# Side-chain replacements in a nanobody directed at a VOC domain-containing protein

The site on this VOC domain-containing protein poses a problem of mixed chemistry. Its strands and loops present methionines, branched aliphatic side chains and aromatic rings among charged groups and exposed backbone. A binder must cover the nonpolar surface while offering partners to the polar groups it takes away from water.

Target sequence: MNPVIHFEMPYEDRERMAAFYRSAFGWQTQMLGPEMGNYVLATTTETETGDRGPTQPGAINGGFYGKHPDWPAQHPSVVIGVDDIRAAMEKVSASGGQVLGEPMEIPGVGHYVSFMDPEGNRVSMLQPLPRG

Starting nanobody (VHH) sequence: QVQLQESGGGLVQAGGSLRLSCAASGSKYVPYYSGWYRQAPGKQRELLASINVLDKTKYADSVKDRFTISRDNAKNTVYLQINSLKPEDTAVYYCNSIYSPSGFYSEEYWGQGTQVTVSS

The two are predicted to dock like this:
Amino acid sequence: MNPVIHFEMPYEDRERMAAFYRSAFGWQTQMLGPEMGNYVLATTTETETGDRGPTQPGAINGGFYGKHPDWPAQHPSVVIGVDDIRAAMEKVSASGGQVLGEPMEIPGVGHYVSFMDPEGNRVSMLQPLPRG
Amino acid sequence: QVQLQESGGGLVQAGGSLRLSCAASGSKYVPYYSGWYRQAPGKQRELLASINVLDKTKYADSVKDRFTISRDNAKNTVYLQINSLKPEDTAVYYCNSIYSPSGFYSEEYWGQGTQVTVSS
């Protein structure tokens, strides 16, 4: 069983987005630079020192990516944690999904790839780095 | 790494047709979005047609009655059929594909282009 470990949503104006979620829900944001695609990390719940998971059962942290006006399927989505991203890609394909490209290594984070599910939703998978 | 290679360009008389191909190598998986662009000397690159992973297509108004984008996932190839060619269509034609609109990075790839020359 592979859990949801992260969420993703698009933004048009990342300062406006950050101000909204901070004001309405108390989220904290970390604005990443162009080298990380101008991604915004969203902290919605506390995490333990030495444990990268949330302290509250069922809670998840997430991120925001820049919206592209011409691309489809840009709405709130989830990221599923997987143990072996290559094996997961084969299972997605065999189950009627469409994997989108090859896994991308995100330094310090893990291996990441998106797919379309049979309902036409864009969803992603992450193989996190080992905790070492 | 994914690589894109255009082919099918060349010299053609006005009123003629060509089928351009954009073959992807380095992955068996589909792109999230593919587009065909052109650029004439001294002009900006313009988007002509696009097709997304859900097979939805869009066309620039200037070409929508003459050009048709399609793809063959088994061959990992995106096509542009260009009909009723005019001298104004003379340009280098480029394809691009975007494999992940990921929040970390866009995986965007461009081909090197193929020349289309339309003689009067």

All structures and outcomes here come from computation rather than experiment. Residues are numbered sequentially along each chain, not by an antibody scheme. Each candidate is made from and compared with the current lead, initially the starting nanobody.

## V53I

The binder with V53I is predicted to be a weaker hit than the current lead. Val53, in CDR2, rests against the target's Leu100 and Met116, whereas the isoleucine candidate cannot be placed reliably. Hydrophobic character is conserved, so the extra carbon may simply fit poorly.

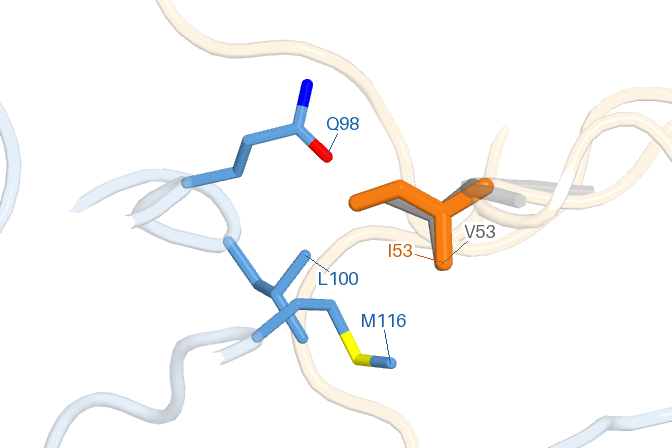
V53I near target Gln98, Leu100 and Met116, with the old side chain gray, the new one orange and target residues blue. In every panel, a dashed line is a polar contact in that particular model; the text counts only contacts that most of the models share.

## K28D

The K28D variant's predicted affinity for the target decreases. Lys28 of CDR1 forms a salt bridge with target Glu90, and aspartate would turn that attraction into repulsion. This explanation is an inference, since the candidate's binding geometry is uncertain.

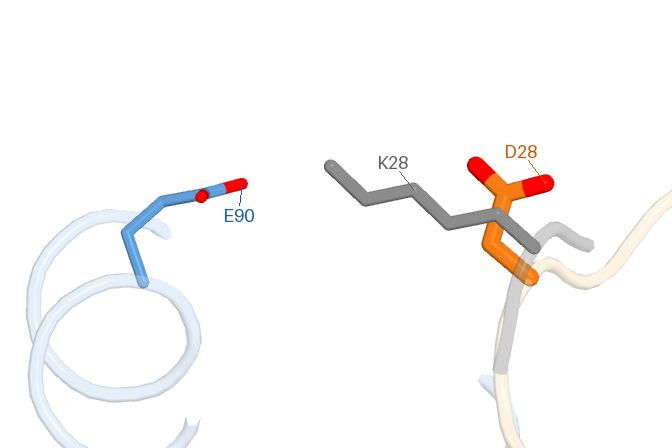
K28D beside target Glu90, with the variant superimposed on the earlier pose.

## G103A

If G103A is engineered into this binder, the target is expected to find it a looser partner. Gly103 of CDR3 only grazes target Glu8, Met36, Gly37, Tyr39, Tyr65 and Tyr112. Alanine yields no dependable complex; its methyl group may restrict the loop while offering nothing to the nearby polar groups.

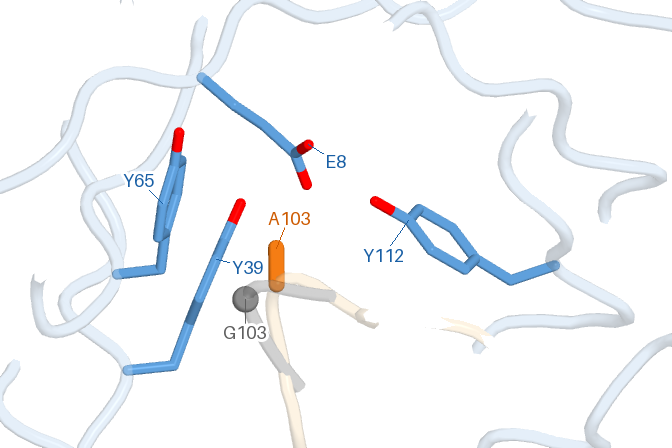
G103A among target Glu8, Tyr39, Tyr65 and Tyr112.

## V53S

Adding V53S to the binder is predicted to make binding weaker. No well-defined arrangement emerges, but a small polar serine in CDR2 probably covers target Leu100 and Met116 less well than valine does.

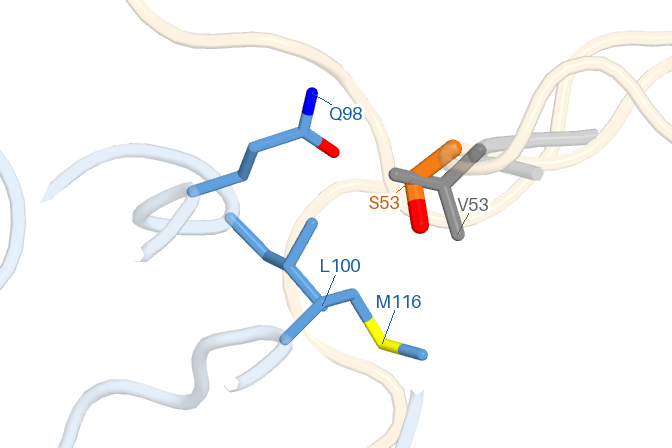
V53S near target Gln98, Leu100 and Met116.

## L54R

In mutant L54R, computed target binding is diminished. Leu54 of CDR2 makes a nonpolar contact with target Met116. Arginine would bring a charge that is costly to bury there, although the model is too uncertain to show where it goes. The starting nanobody remains the current lead.

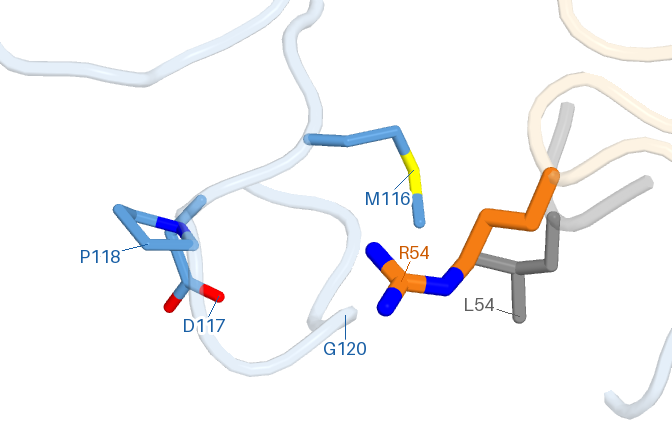
L54R near target Met116, Asp117, Pro118 and Gly120.

## Y33R

The binder with Y33R is predicted to be a far stronger hit than the current lead. Tyr33 of CDR1 lies against target Trp71. Arginine keeps that contact and also reaches target Asp70 to form a salt bridge, suggesting that a long cationic side chain suits this pairing of an indole and an acid.

Elsewhere, binder Val30 gains a backbone hydrogen bond with target Gly101, binder Asn52 bonds to the backbone of target Asp70, and binder Val53 meets target Pro72. In exchange, binder Tyr29 leaves target Glu102, and binder Tyr32 loses its hydrogen bond to the target's Pro72 backbone and its contact with Arg122. Y33R is carried forward.

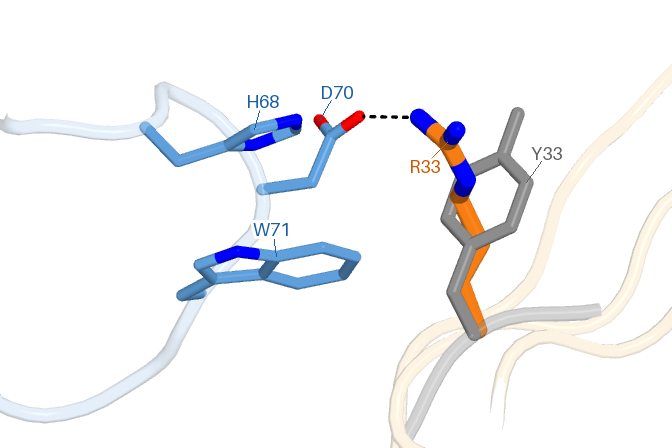
Y33R near target His68, Asp70 and Trp71, with the old binder superimposed on the new pose.

## Y29F

The Y29F variant's predicted affinity for the target decreases sharply. In the current lead, Tyr29 of CDR1 sits against target Met89 and Val99 and hydrogen-bonds to Glu90. Phenylalanine, which gives no trustworthy placement, lacks only the hydroxyl, so that polar group appears to matter.

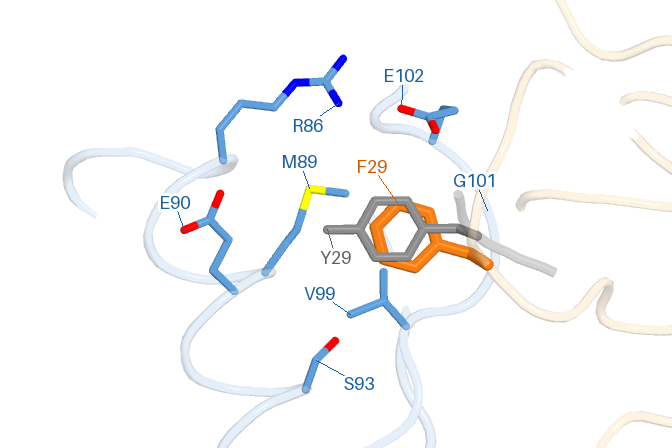
Y29F near target Met89, Glu90, Val99 and Glu102.

## Y99L

If Y99L is engineered into this binder, the target is expected to find it a much looser partner. Tyr99 of CDR3 lies over target Gly101 and Glu102, pairing backbone to backbone with the latter. The leucine complex is unresolved, but a branched side chain may cover the flat surface at a glycine less well than a ring.

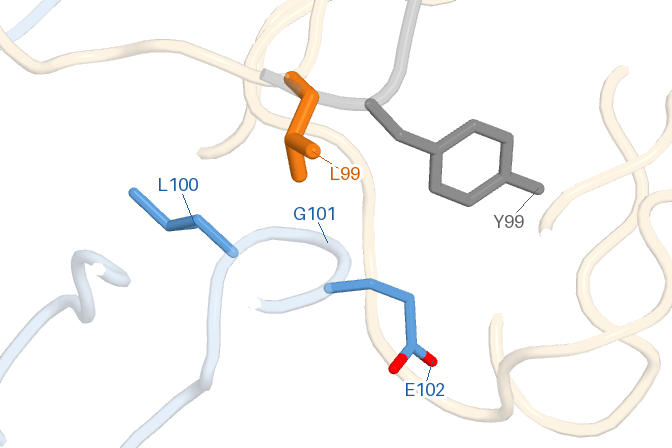
Y99L beside target Leu100, Gly101 and Glu102.

## F104V

Adding F104V to the binder is predicted to make binding much weaker. Phe104 of CDR3 nestles among the target's Met36, Tyr39, Met104 and Ile106. Valine is probably too short to span this hydrophobic cluster, and the candidate settles into no convincing orientation.

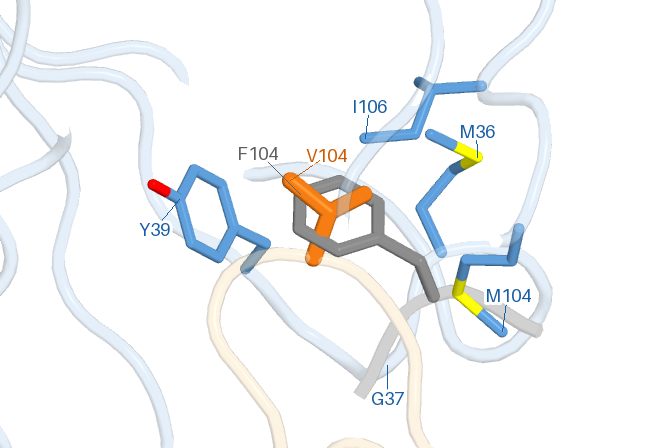
F104V among target Met36, Tyr39, Met104 and Ile106.

## V30I

In mutant V30I, modelled target binding is greatly diminished. Val30 of CDR1 engages target Gly101 through a backbone hydrogen bond, which isoleucine could in principle also make. The candidate has no reliable bound structure, and the contacts do not explain the loss.

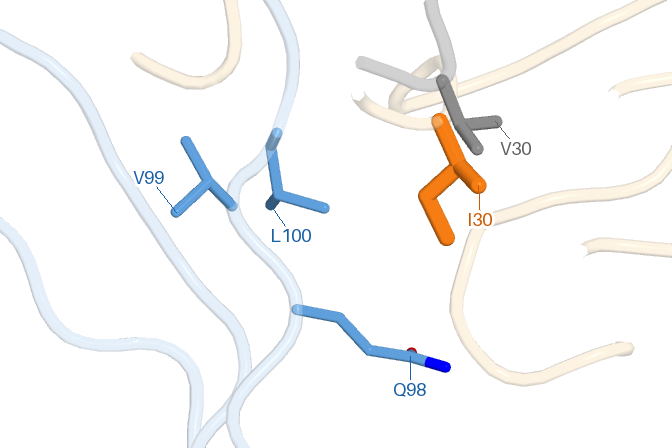
V30I near target Gln98, Val99 and Leu100.

## Y99N

The binder with Y99N is predicted to be a far weaker hit than the current lead. Asn99 in CDR3 still touches target Gly101 but loses tyrosine's packing and backbone hydrogen bond with Glu102. Among other changes, binder Arg33 leaves target Trp71 and binder Asn52 loses its bond to target Asp70. New contacts, such as binder Tyr32 with target Arg122, apparently do not compensate. Together with Y99L, this suggests that tyrosine's broad side chain helps hold the backbones in register.

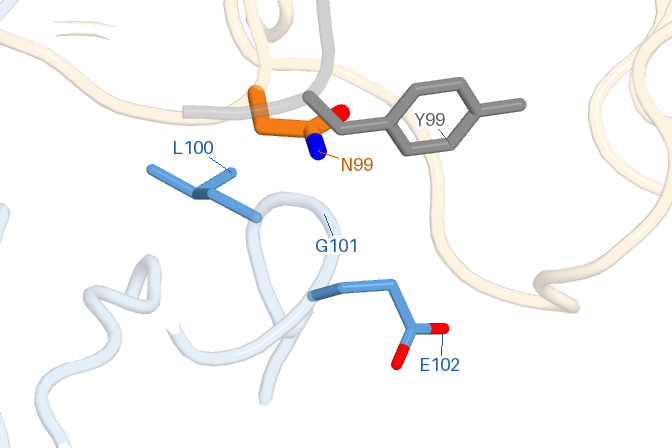
Y99N beside target Leu100, Gly101 and Glu102.

## R33H

The R33H variant's computed affinity for the target decreases steeply. The replacement removes the CDR1 arginine that engages target Asp70 and Trp71, and no clear binding mode remains. Histidine is shorter and mostly uncharged at neutral pH, so, like the original tyrosine, it probably cannot supply the salt bridge.

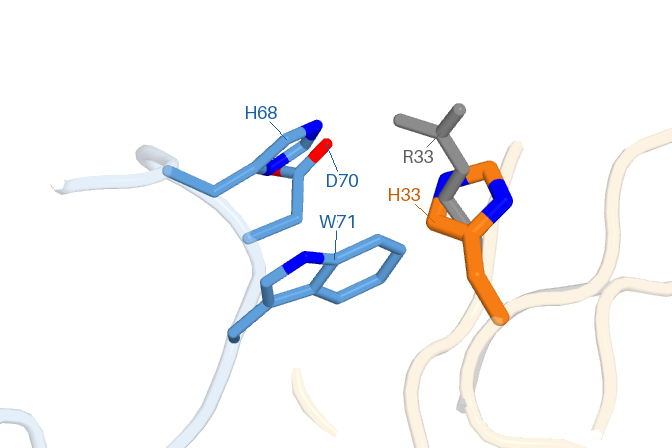
R33H near target His68, Asp70 and Trp71, with the variant superimposed on the earlier pose.

## V53Y

If V53Y is engineered into this binder, the target is expected to find it a far looser partner. In the current lead, Val53 of CDR2 contacts target Pro72 and Leu100. Tyrosine's contacts cannot be assigned with confidence, but alongside isoleucine and serine, the result points to a need for a compact nonpolar residue.

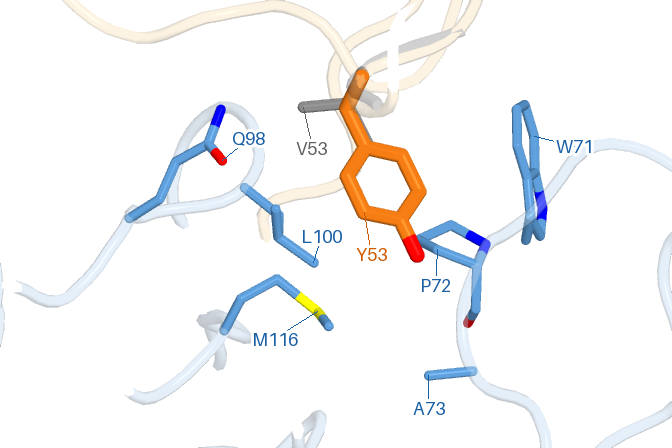
V53Y near target Pro72, Leu100 and Met116, with the variant superimposed on the earlier pose.

## Y32W

Adding Y32W to the binder is predicted to make binding far weaker. Tyr32 of CDR1 fits among target Trp71, Pro72 and Leu100. The larger indole may crowd this space, though no credible complex is available to confirm it. The Y33R design remains the current lead.

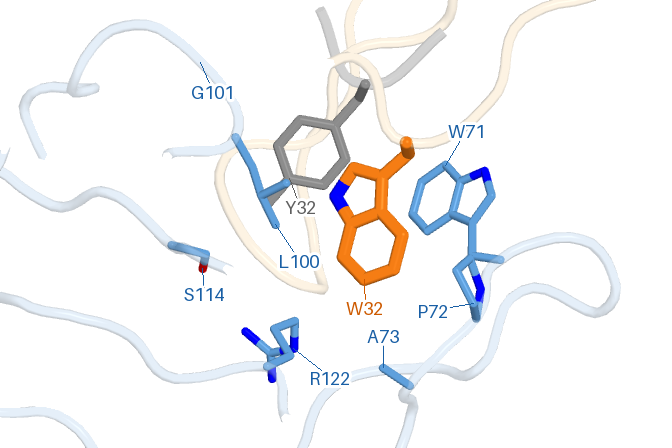
Y32W among target Trp71, Pro72, Leu100 and Arg122.

## G103T

In mutant G103T, predicted target binding is enhanced. Gly103 of CDR3 makes a backbone hydrogen bond with target Gly37 in the current lead; threonine instead hydrogen-bonds to target Glu8 and lies against both Glu8 and Tyr65. Its hydroxyl may supply what alanine lacks, although alanine was tried without Arg33.

The nanobody also shifts on the target, so the gain need not be purely local. Binder Tyr29 picks up target Leu100 and Glu102, hydrogen-bonding to the latter, while binder Ser27 parts from Glu102 and binder Lys28 loses its salt bridge with target Glu90. G103T is retained.

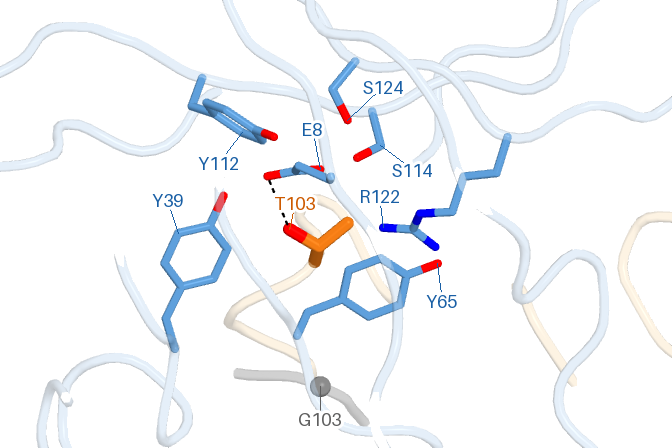
G103T near target Glu8, Tyr39, Tyr65 and Tyr112, with the old binder superimposed on the new pose.

## Y33R/G103T

The best design overall is Y33R/G103T, which has a confidently modelled interface and is predicted to bind far better than the starting nanobody.

Its sequence: QVQLQESGGGLVQAGGSLRLSCAASGSKYVPYRSGWYRQAPGKQRELLASINVLDKTKYADSVKDRFTISRDNAKNTVYLQINSLKPEDTAVYYCNSIYSPSTFYSEEYWGQGTQVTVSS

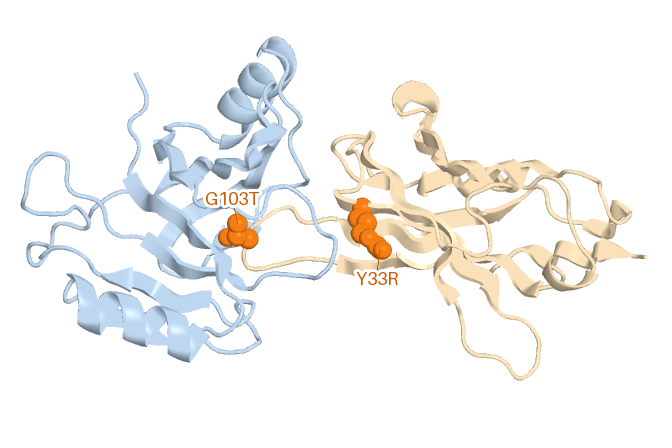
The whole Y33R/G103T complex, with the target pale blue, the binder pale orange and the replaced side chains as orange spheres.

## What the target asks of a binder

The predictions favor an interface carried by aromatic binder residues: Tyr29, hydroxyl included, along target Val99 to Glu102; Tyr32 against target Trp71, Pro72 and Leu100; and Phe104 in the cluster around target Tyr39 and Ile106. Beside target Met116, they favor a compact valine at binder position 53 and a nonpolar leucine at 54.

Both predicted gains place a complementary group near a target acid: Arg33 near Asp70 and Thr103 near Glu8. After the shift, however, Arg33 is no longer among the main contacts, and binder Lys58 pairs with Asp70 as it does at the start, so arginine's lasting role is uncertain. Binder Lys28, Val30 and Tyr99 likewise outperform their replacements before the shift without being main contacts after it.

The predictions disfavor shrinking the binder's rings at 99 and 104, removing the hydroxyl at 29, and adding bulk at 30, 32 or 53. They also argue against an acid at 28, histidine at 33, alanine at 103, and polar or charged side chains at 53 and 54.